# Substitutions at the interface between a minibinder and a DUF2202 protein

The surface that the binder covers on its target, a DUF2202 domain-containing protein from Corynebacterium, is mostly helical. It combines an N-terminal stretch rich in alanine and leucine with helices that carry both charged and nonpolar side chains. The binder has 66 residues and meets this surface mainly through the first of its two helices.

Target sequence: MKLTRTFGAAVLAGSLALTTAQAAEAAGPRHGQSAQQVTGIPAAASTTVDVNAELRYLIEEEKLAYDVYRAMFDAHGTRIFDNISNSELTHQSAVLPLLESRGLADPRLGAGEFSDPELQTLHDQLVAKGVQSPRDALEVGKAIEEMDIADLEQVIAGLGPEDADVRNVMENLLKGSRNHLNAFNRQLG

Starting binder sequence: VPTRDERREVRRIYIPQKLEIDSELRALRAAVARGEDAEEARRMIAELERFEERLDRAYERFMALQ

A model of the two together, with the target as the first chain:
Amino acid sequence: MKLTRTFGAAVLAGSLALTTAQAAEAAGPRHGQSAQQVTGIPAAASTTVDVNAELRYLIEEEKLAYDVYRAMFDAHGTRIFDNISNSELTHQSAVLPLLESRGLADPRLGAGEFSDPELQTLHDQLVAKGVQSPRDALEVGKAIEEMDIADLEQVIAGLGPEDADVRNVMENLLKGSRNHLNAFNRQLG
Amino acid sequence: VPTRDERREVRRIYIPQKLEIDSELRALRAAVARGEDAEEARRMIAELERFEERLDRAYERFMALQ
């Protein structure tokens, strides 16, 4: 316990503080004049969404949820993971036609494998954490749904009128992820 | 303004840290309830809660950038 606290506090504080400080410092010094002042611009004006990149990331993000929830169910037998993992298959199936209609290759690999190296790292970390206890698994599920919701909201806000097919799918996924988050929160009490 | 990739990287780092903090706080609170090194465990809880608060504020501030 004490050794874990010392390791966790020192290592984790250094990593996130460095990342957020670097982003804030980069934003701050370069912001000192005008960049920060434009941060209030509506989503349509602030950044052009690369829809193709977002779709490739999204189908792997839904697969991440599926693979992690299958691992949590295998480890603990907690029914919520079996139920929600089935929904994550449906979410992937909803995104796939959007990739195909744009001529994009399906980036998904085998169980527990990802083309995106950051999703691969996150998968490995979340599985390692969630197998430690049934409560850790539920906290992992909550964290995944919160991440999915934040990603979907950000992309939806940046879509244009010509992206109605993408918007419709992403809004349905967002509704599903909110339902999943509510289910995890009910289990966590 | 953080890019999409920068936001994802920060989330990728933040999420595992929050999960470890929550797990450690649960273990420390259980130790207090059992009376095991309770004074030291309470000090560690206070330190970790202060760290968590700073972590959450930094994360929220970063994610609020546009």
């Amino acid at each position: 316990m004490k050794l874990t606290r010392t390791f966790g506090a020192a290592v984790l504080a250094g990593s996130l503080a460095l990342t957020t400080a670097q982003a804030a410092e980069a934003a701050g010094p370069r912001h000192g004049q005008s960049a920060q002042q434009v941060t209030g611009i509506p989503a349509a004006a602030s950044t052009t969404v690369d829809v193709n990149a977002e779709l490739r990331y999204l189908i792997e993000e839904e697969k991440l949820a599926y693979d992690v929830y299958r691992a949590m169910f295998d480890a603990h037998g907690t029914r919520i993971f079996d139920n929600i993992s089935n929904s994550e298959l449906t979410h992937q199936s909803a995104v796939l036609p959007l990739l195909e209609s744009r001529g994009l290759a399906d980036p998904r690999l085998g169980a527990g494998e990802f083309s995106d190296p950051e999703l691969q790292t996150l998968h490995d970390q979340l599985v390692a954490k969630g197998v430690q206890s049934p409560r850790d698994a539920l906290e992992v599920g909550k964290a995944i749904e919160e991440m999915d919701i934040a990603d979907l909201e950000q992309v939806i806000a940046g879509l244009g009128p010509e992206d109605a097919d993408v918007r419709n799918v992403m809004e349905n996924l967002l509704k599903g992820s909110r339902n999943h988050l509510n289910a995890f929160n009910r289990q966590l009490g | 303004v953080p890019t999409r990739d920068e936001r994802r990287e920060v989330r990728r780092i933040y999420i595992p840290q929050k999960l470890e903090i929550d797990s450690e706080l649960r273990a420390l609170r259980a130790a207090v309830a059992r009376g095991e090194d309770a004074e030291e465990a309470r000090r560690m809880i206070a330190e970790l809660e202060r760290f968590e608060e700073r972590l959450d504020r930094a994360y929220e501030r970063f994610m609020a950038l546009q």

All structures and binding outcomes here are computed predictions, and none comes from an assay. Each variant is compared with the parent sequence, the best design up to that point. Substitutions are always in the binder.

## Lysine, alanine and methionine in place of Arg7, Glu9 and Ala31

Arg7 grazes target Gln154, Glu9 lies near the like-charged target Glu118, and Ala31 has no steady contact. The variant is predicted to bind far more tightly than the starting design and becomes the parent sequence. In a shifted pose, Ala9 rests against target Ala23, while Lys7 and Met31 only brush the target. Relief of charge repulsion is a plausible cause, although the three effects cannot be separated.

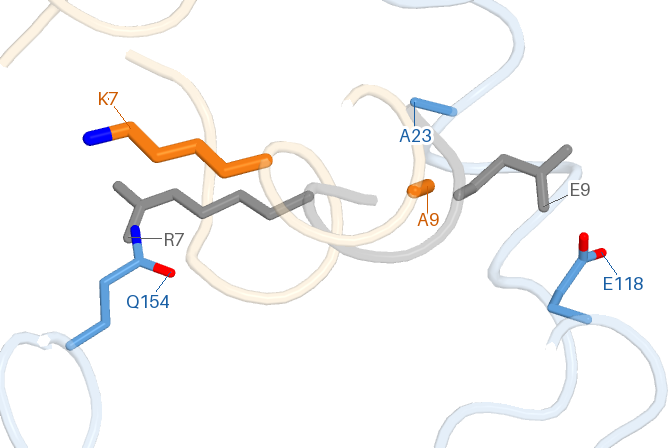
Alanine in place of Glu9 and lysine in place of Arg7, with old side chains gray, new ones orange, and target Ala23, Glu118 and Gln154 blue. Each close-up shows one of several predicted models, with close polar atoms joined by dashes; the text goes by what most predictions agree on, which may be fewer bonds.

## Tryptophan in place of Val10

Val10, in the first helix, lies against target Thr19. The variant shows greatly reduced predicted binding and is set aside. Trp10 reaches target Ala21 and Ala24, and the binder moves, losing contact with target Ala23 and Ala150. The indole ring may be too bulky for the earlier arrangement.

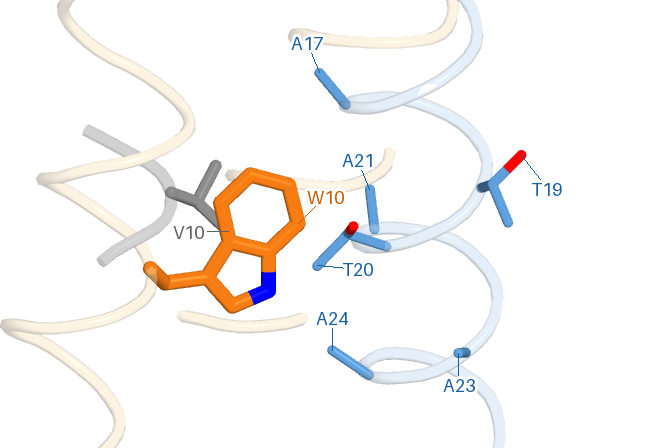
Tryptophan in place of Val10, near target Thr19, Ala21 and Ala24.

## Tryptophan in place of Phe51

Phe51, in the second helix, contacts target Leu12. This binder is expected to bind about as strongly as the parent sequence, which is retained. Trp51 lies against target Ser15 and Leu16, suggesting that this patch accepts a larger ring without rewarding it.

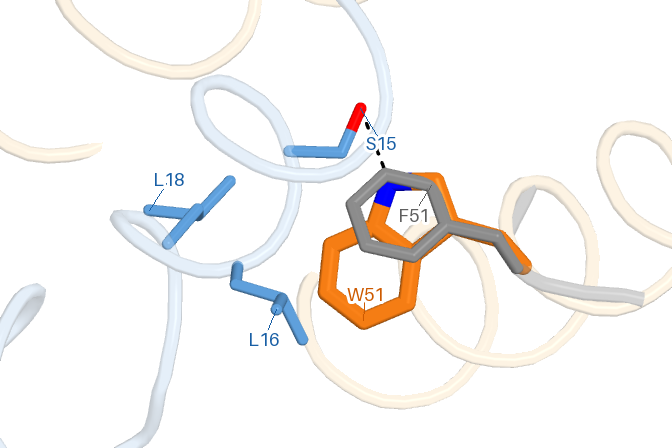
Tryptophan in place of Phe51, near target Ser15 and Leu16, with the old binder laid onto the new pose.

## Phenylalanine in place of Arg8

Arg8, early in the first helix, forms salt bridges with target Glu54 and Asp151 and leans on target Tyr57. With phenylalanine present, modelled binding appears greatly diminished, and the parent sequence stands. No reliable pose emerges, but an uncharged ring cannot form either salt bridge, which probably accounts for the loss.

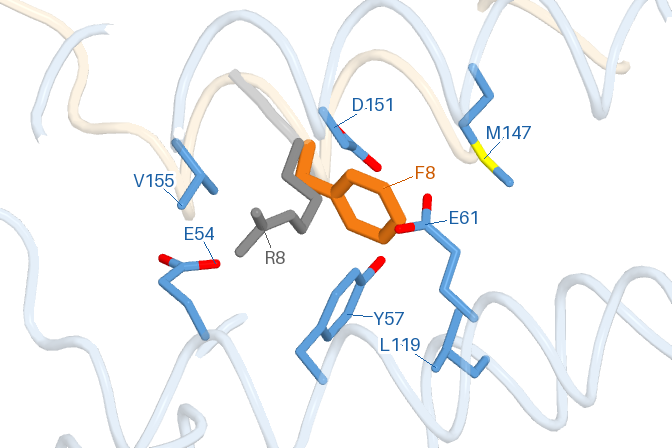
Phenylalanine in place of Arg8, laid onto the earlier pose beside target Glu54, Tyr57 and Asp151.

## Glutamate in place of Arg26

Farther along that helix, Arg26 lies against target Arg135 and pairs with target Asp136 and Glu139. The predicted complex is far weaker than that of the parent sequence, so arginine stays. The variant cannot be placed with confidence; charge reversal probably turns attraction to the two carboxylates into repulsion.

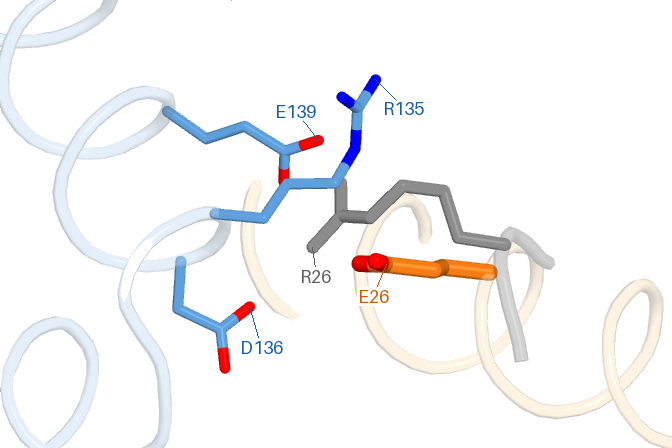
Glutamate in place of Arg26, near target Arg135, Asp136 and Glu139.

## Methionine and phenylalanine in place of Leu19 and Glu20

Midway along the first helix, Leu19 nestles against target Glu139, Val140 and Ala143, while Glu20 pairs with target Arg5 and Lys129. The variant shows sharply reduced computed binding and is discarded. Its position on the target is uncertain. Disturbed packing, lost salt bridges or both could be responsible.

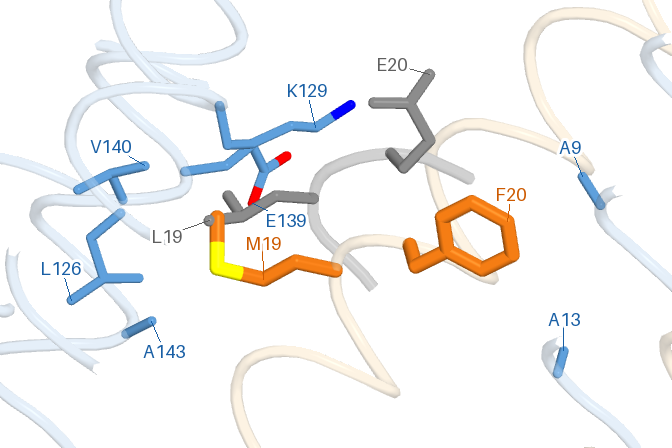
Methionine and phenylalanine in place of Leu19 and Glu20, near target Lys129, Glu139, Val140 and Ala143.

## Valine and asparagine in place of Leu19 and Asp22

Leu19 occupies the same patch, and Asp22 sits close to the negative charge of target Glu139. This binder is predicted to bind far more weakly than the parent sequence and is not kept. Asn22 hydrogen-bonds to target Glu139, but Val19 exchanges target Ala143 for Lys129, and binder Ile15 leaves target Met147. Poorer nonpolar packing may outweigh the new bond, though neither substitution is tested alone.

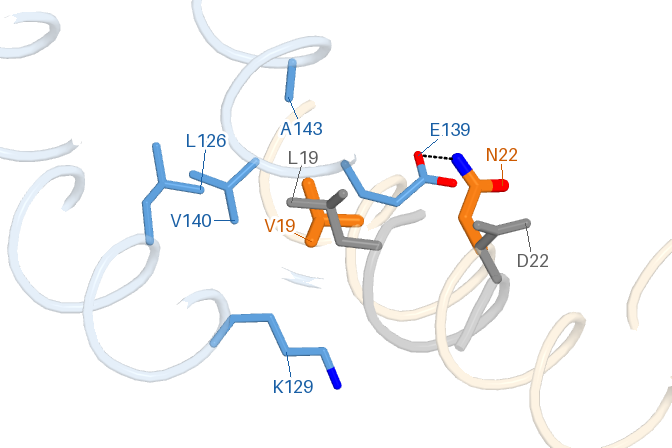
Valine and asparagine in place of Leu19 and Asp22, near target Lys129, Glu139 and Ala143.

## Glutamine in place of Arg8

Arg8 bridges target Glu54 and Asp151 in the parent sequence. In the presence of glutamine, predicted binding appears much diminished, and the variant is dropped. Its pose is unresolved, but the result suggests that a neutral hydrogen-bond donor cannot stand in for arginine.

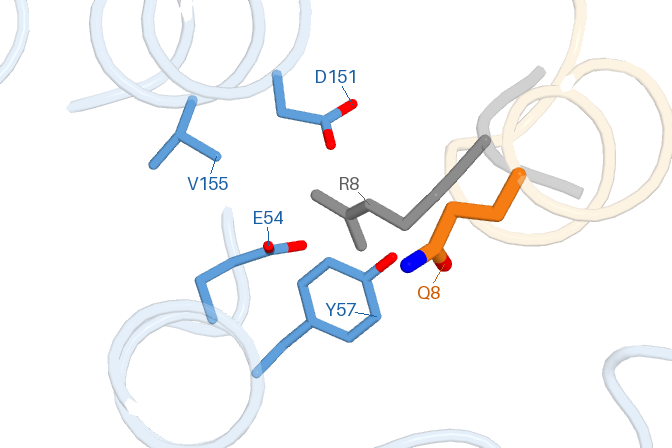
Glutamine in place of Arg8, laid onto the earlier pose beside target Glu54, Tyr57 and Asp151.

## Arginine in place of Glu24

Glu24, in the first helix, only skims target Arg5 and Phe7. The modelled complex is tighter, and this variant becomes the parent sequence. The pose shifts, leaving Arg24 in light contact with target Ala9. So little contact does not explain the gain.

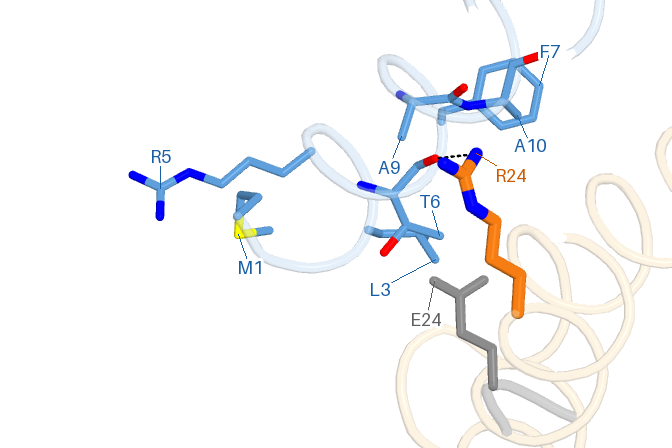
Arginine in place of Glu24, near target Arg5, Phe7 and Ala9.

## Valine in place of Arg8

Arg8 still engages target Glu54, Tyr57 and Asp151. The valine variant shows greatly reduced predicted binding and is set aside. Val8 touches target Tyr57 and Glu118 in a displaced pose, without either salt bridge. Nonpolar contact apparently cannot compensate for the missing charge.

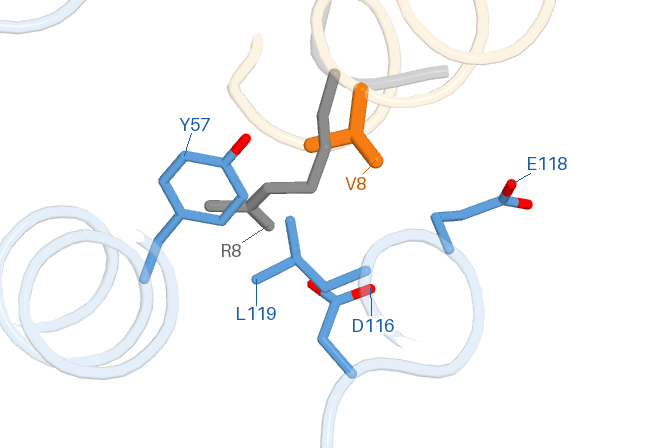
Valine in place of Arg8, near target Tyr57 and Glu118, with the old binder laid onto the new pose.

## Tyrosine in place of Arg8

The same arginine, paired with target Glu54 and Asp151, here gives way to a ring bearing a hydroxyl. This binder is expected to bind far more weakly, so the parent sequence remains. No dependable pose is found. As with the other replacements here, loss of the positive charge is the likely cause.

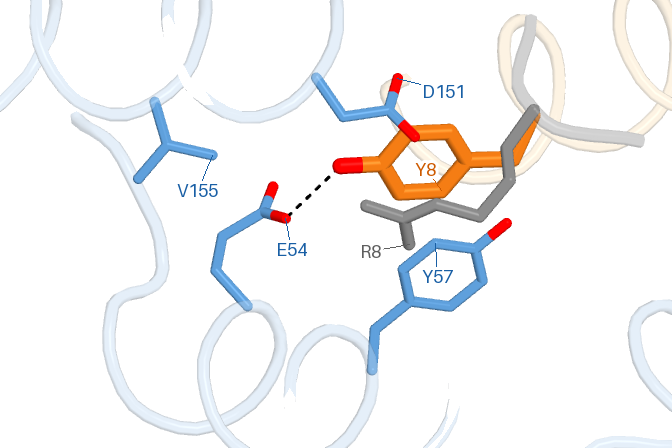
Tyrosine in place of Arg8, near target Glu54, Tyr57 and Asp151.

## Aspartate and serine in place of Thr3 and Gln17

Thr3, in the opening loop, has no steady partner, whereas Gln17 rests on target Leu16. With both substitutions, computed binding appears greatly diminished, and neither is kept. The binder shifts, and neither new residue holds a target contact. Serine may be too short to span the gap, though Asp3 could also contribute.

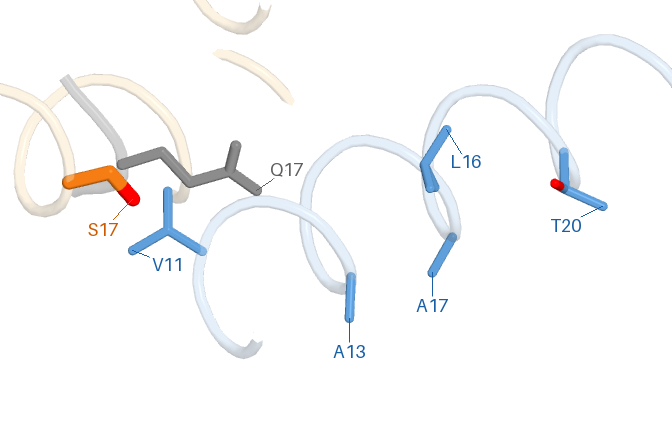
Serine in place of Gln17, near target Ala13, Leu16 and Thr20.

## Threonine, aspartate and phenylalanine in place of Arg4, Gln17 and Glu47

Arg4 hydrogen-bonds to the backbone of target Thr47 and Thr48 and contacts target Val49, Gln154 and Val155. Gln17 meets target Leu16, and Glu47, in the second helix, has no steady contact. The predicted complex is far weaker, leaving the parent sequence unchanged. In an altered pose, Thr4 and Phe47 only graze the target, and Asp17 has no lasting partner. Lost contacts at position 4, position 17 or both may be responsible.

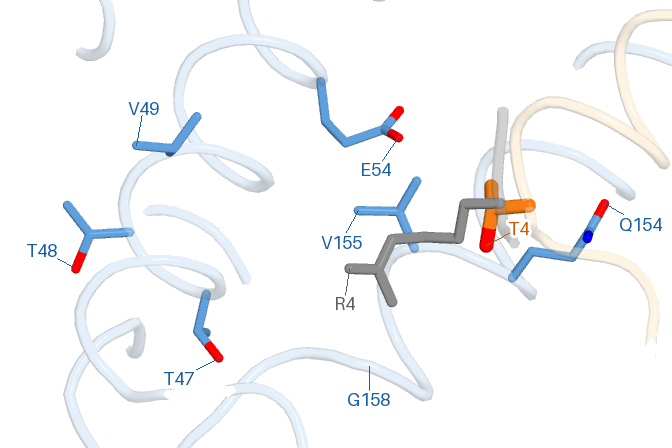
Threonine in place of Arg4, near target Thr47, Thr48, Glu54 and Gln154.

## Alanine, tyrosine and glutamate in place of Ser23, Arg54 and Leu55

Ser23 hydrogen-bonds to target Lys129, while Arg54 and Leu55, in the second helix, lack steady target contacts. The variant shows much reduced modelled binding and is discarded. Tyr54 meets target Ala17 and Glu55 bonds to the backbone of target Leu16 and Ala17, but Ala23 loses the hydrogen bond and binder Arg8 parts from target Asp151. The new contacts may come at the expense of the first helix, though no single substitution can be blamed.

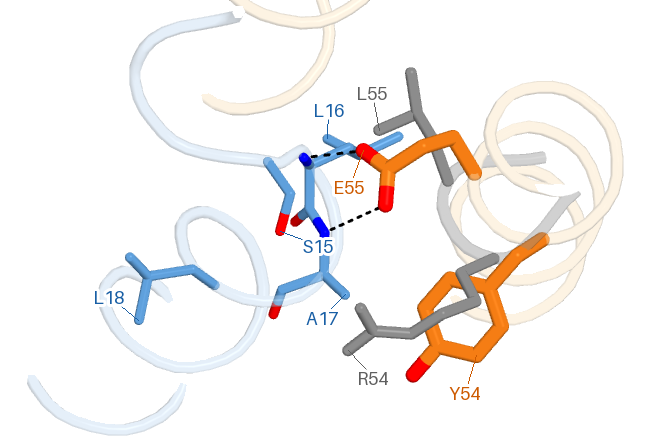
Tyrosine and glutamate in place of Arg54 and Leu55, near target Leu16 and Ala17.

## Isoleucine and aspartate in place of Arg4 and Glu6

Arg4 holds the target loop from Thr47 to Val49 along with target Gln154 and Val155, and Glu6 brushes target Ala27. With these substitutions, predicted binding appears enhanced, and the variant becomes the parent sequence. Ile4 keeps target Gln154 and Val155, Asp6 has no steady contact, and binder Ile13 gains target Leu16. The hydrogen bonds of Arg4 thus seem dispensable. Better nonpolar packing may explain the gain, which cannot be assigned to either substitution.

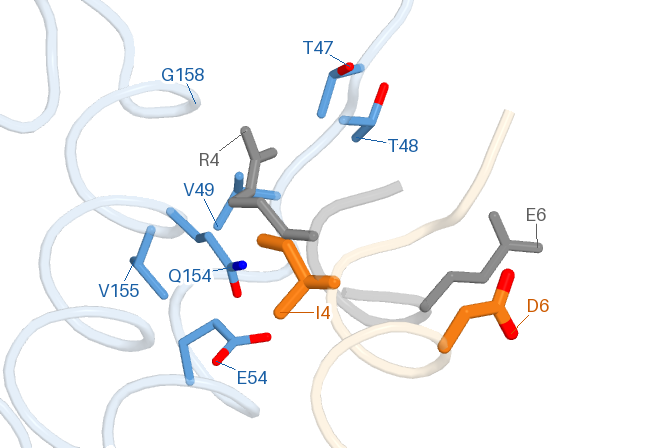
Isoleucine and aspartate in place of Arg4 and Glu6, with target Thr48, Val49, Gln154 and Val155.

## Valine in place of Pro16

Pro16 lies within the first helix, against target Gln125. The variant is predicted to bind more tightly than the parent sequence and is carried forward. Val16 keeps that contact as the pose shifts: binder Ile13, Ile15 and Leu48 gain target Gln22, Ala143 and Leu12, respectively, while some contacts lapse, including the bridge from binder Arg8 to target Asp151. Valine supplies the backbone NH that proline lacks, which may let the helix settle more favorably.

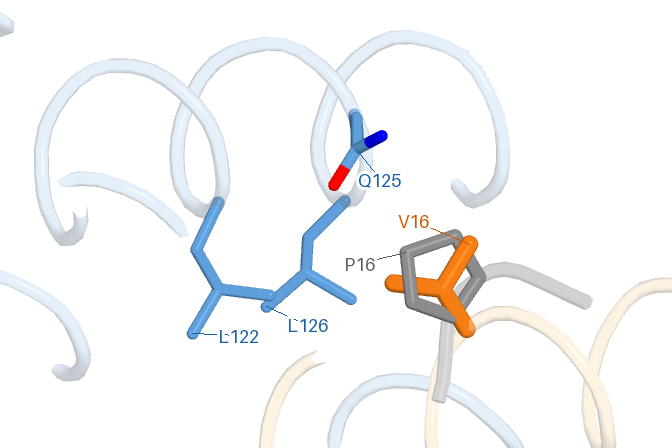
Valine in place of Pro16, near target Leu122, Gln125 and Leu126.

## The resulting design and what the target favors

The Val16 variant is the best design overall and is predicted to bind far better than the starting one. It also carries Ile4, Asp6, Lys7, Ala9, Arg24 and Met31.

Final binder sequence: VPTIDDKRAVRRIYIVQKLEIDSRLRALRAMVARGEDAEEARRMIAELERFEERLDRAYERFMALQ

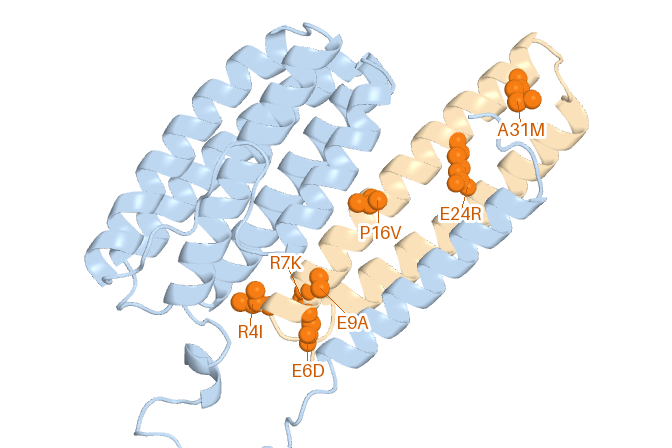
The final complex, with the target pale blue, the binder pale orange, and side chains that differ from the start as orange spheres.

The predictions favor a first helix that presents arginines to the target's acidic patches. The clearest cases are Arg8, by target Glu54 and Tyr57, and Arg26, by target Asp136. Arg11 and Arg12 also pair with target Asp151 and Glu118, although neither is varied. Evidence from combined substitutions supports keeping leucine at position 19 against target Val140 and Ala143, Glu20 and Ser23 as partners for target Lys129, and a long, neutral polar side chain at position 17.

Valine is favored over proline at position 16, and arginine over glutamate at position 24. Isoleucine at position 4 and alanine at position 9 accompany predicted gains, and position 51 accepts either aromatic residue examined. The predictions argue against neutralizing position 8, reversing the charge at position 26, placing a bulky ring at position 10, or trading first-helix contacts for new ones on the second helix.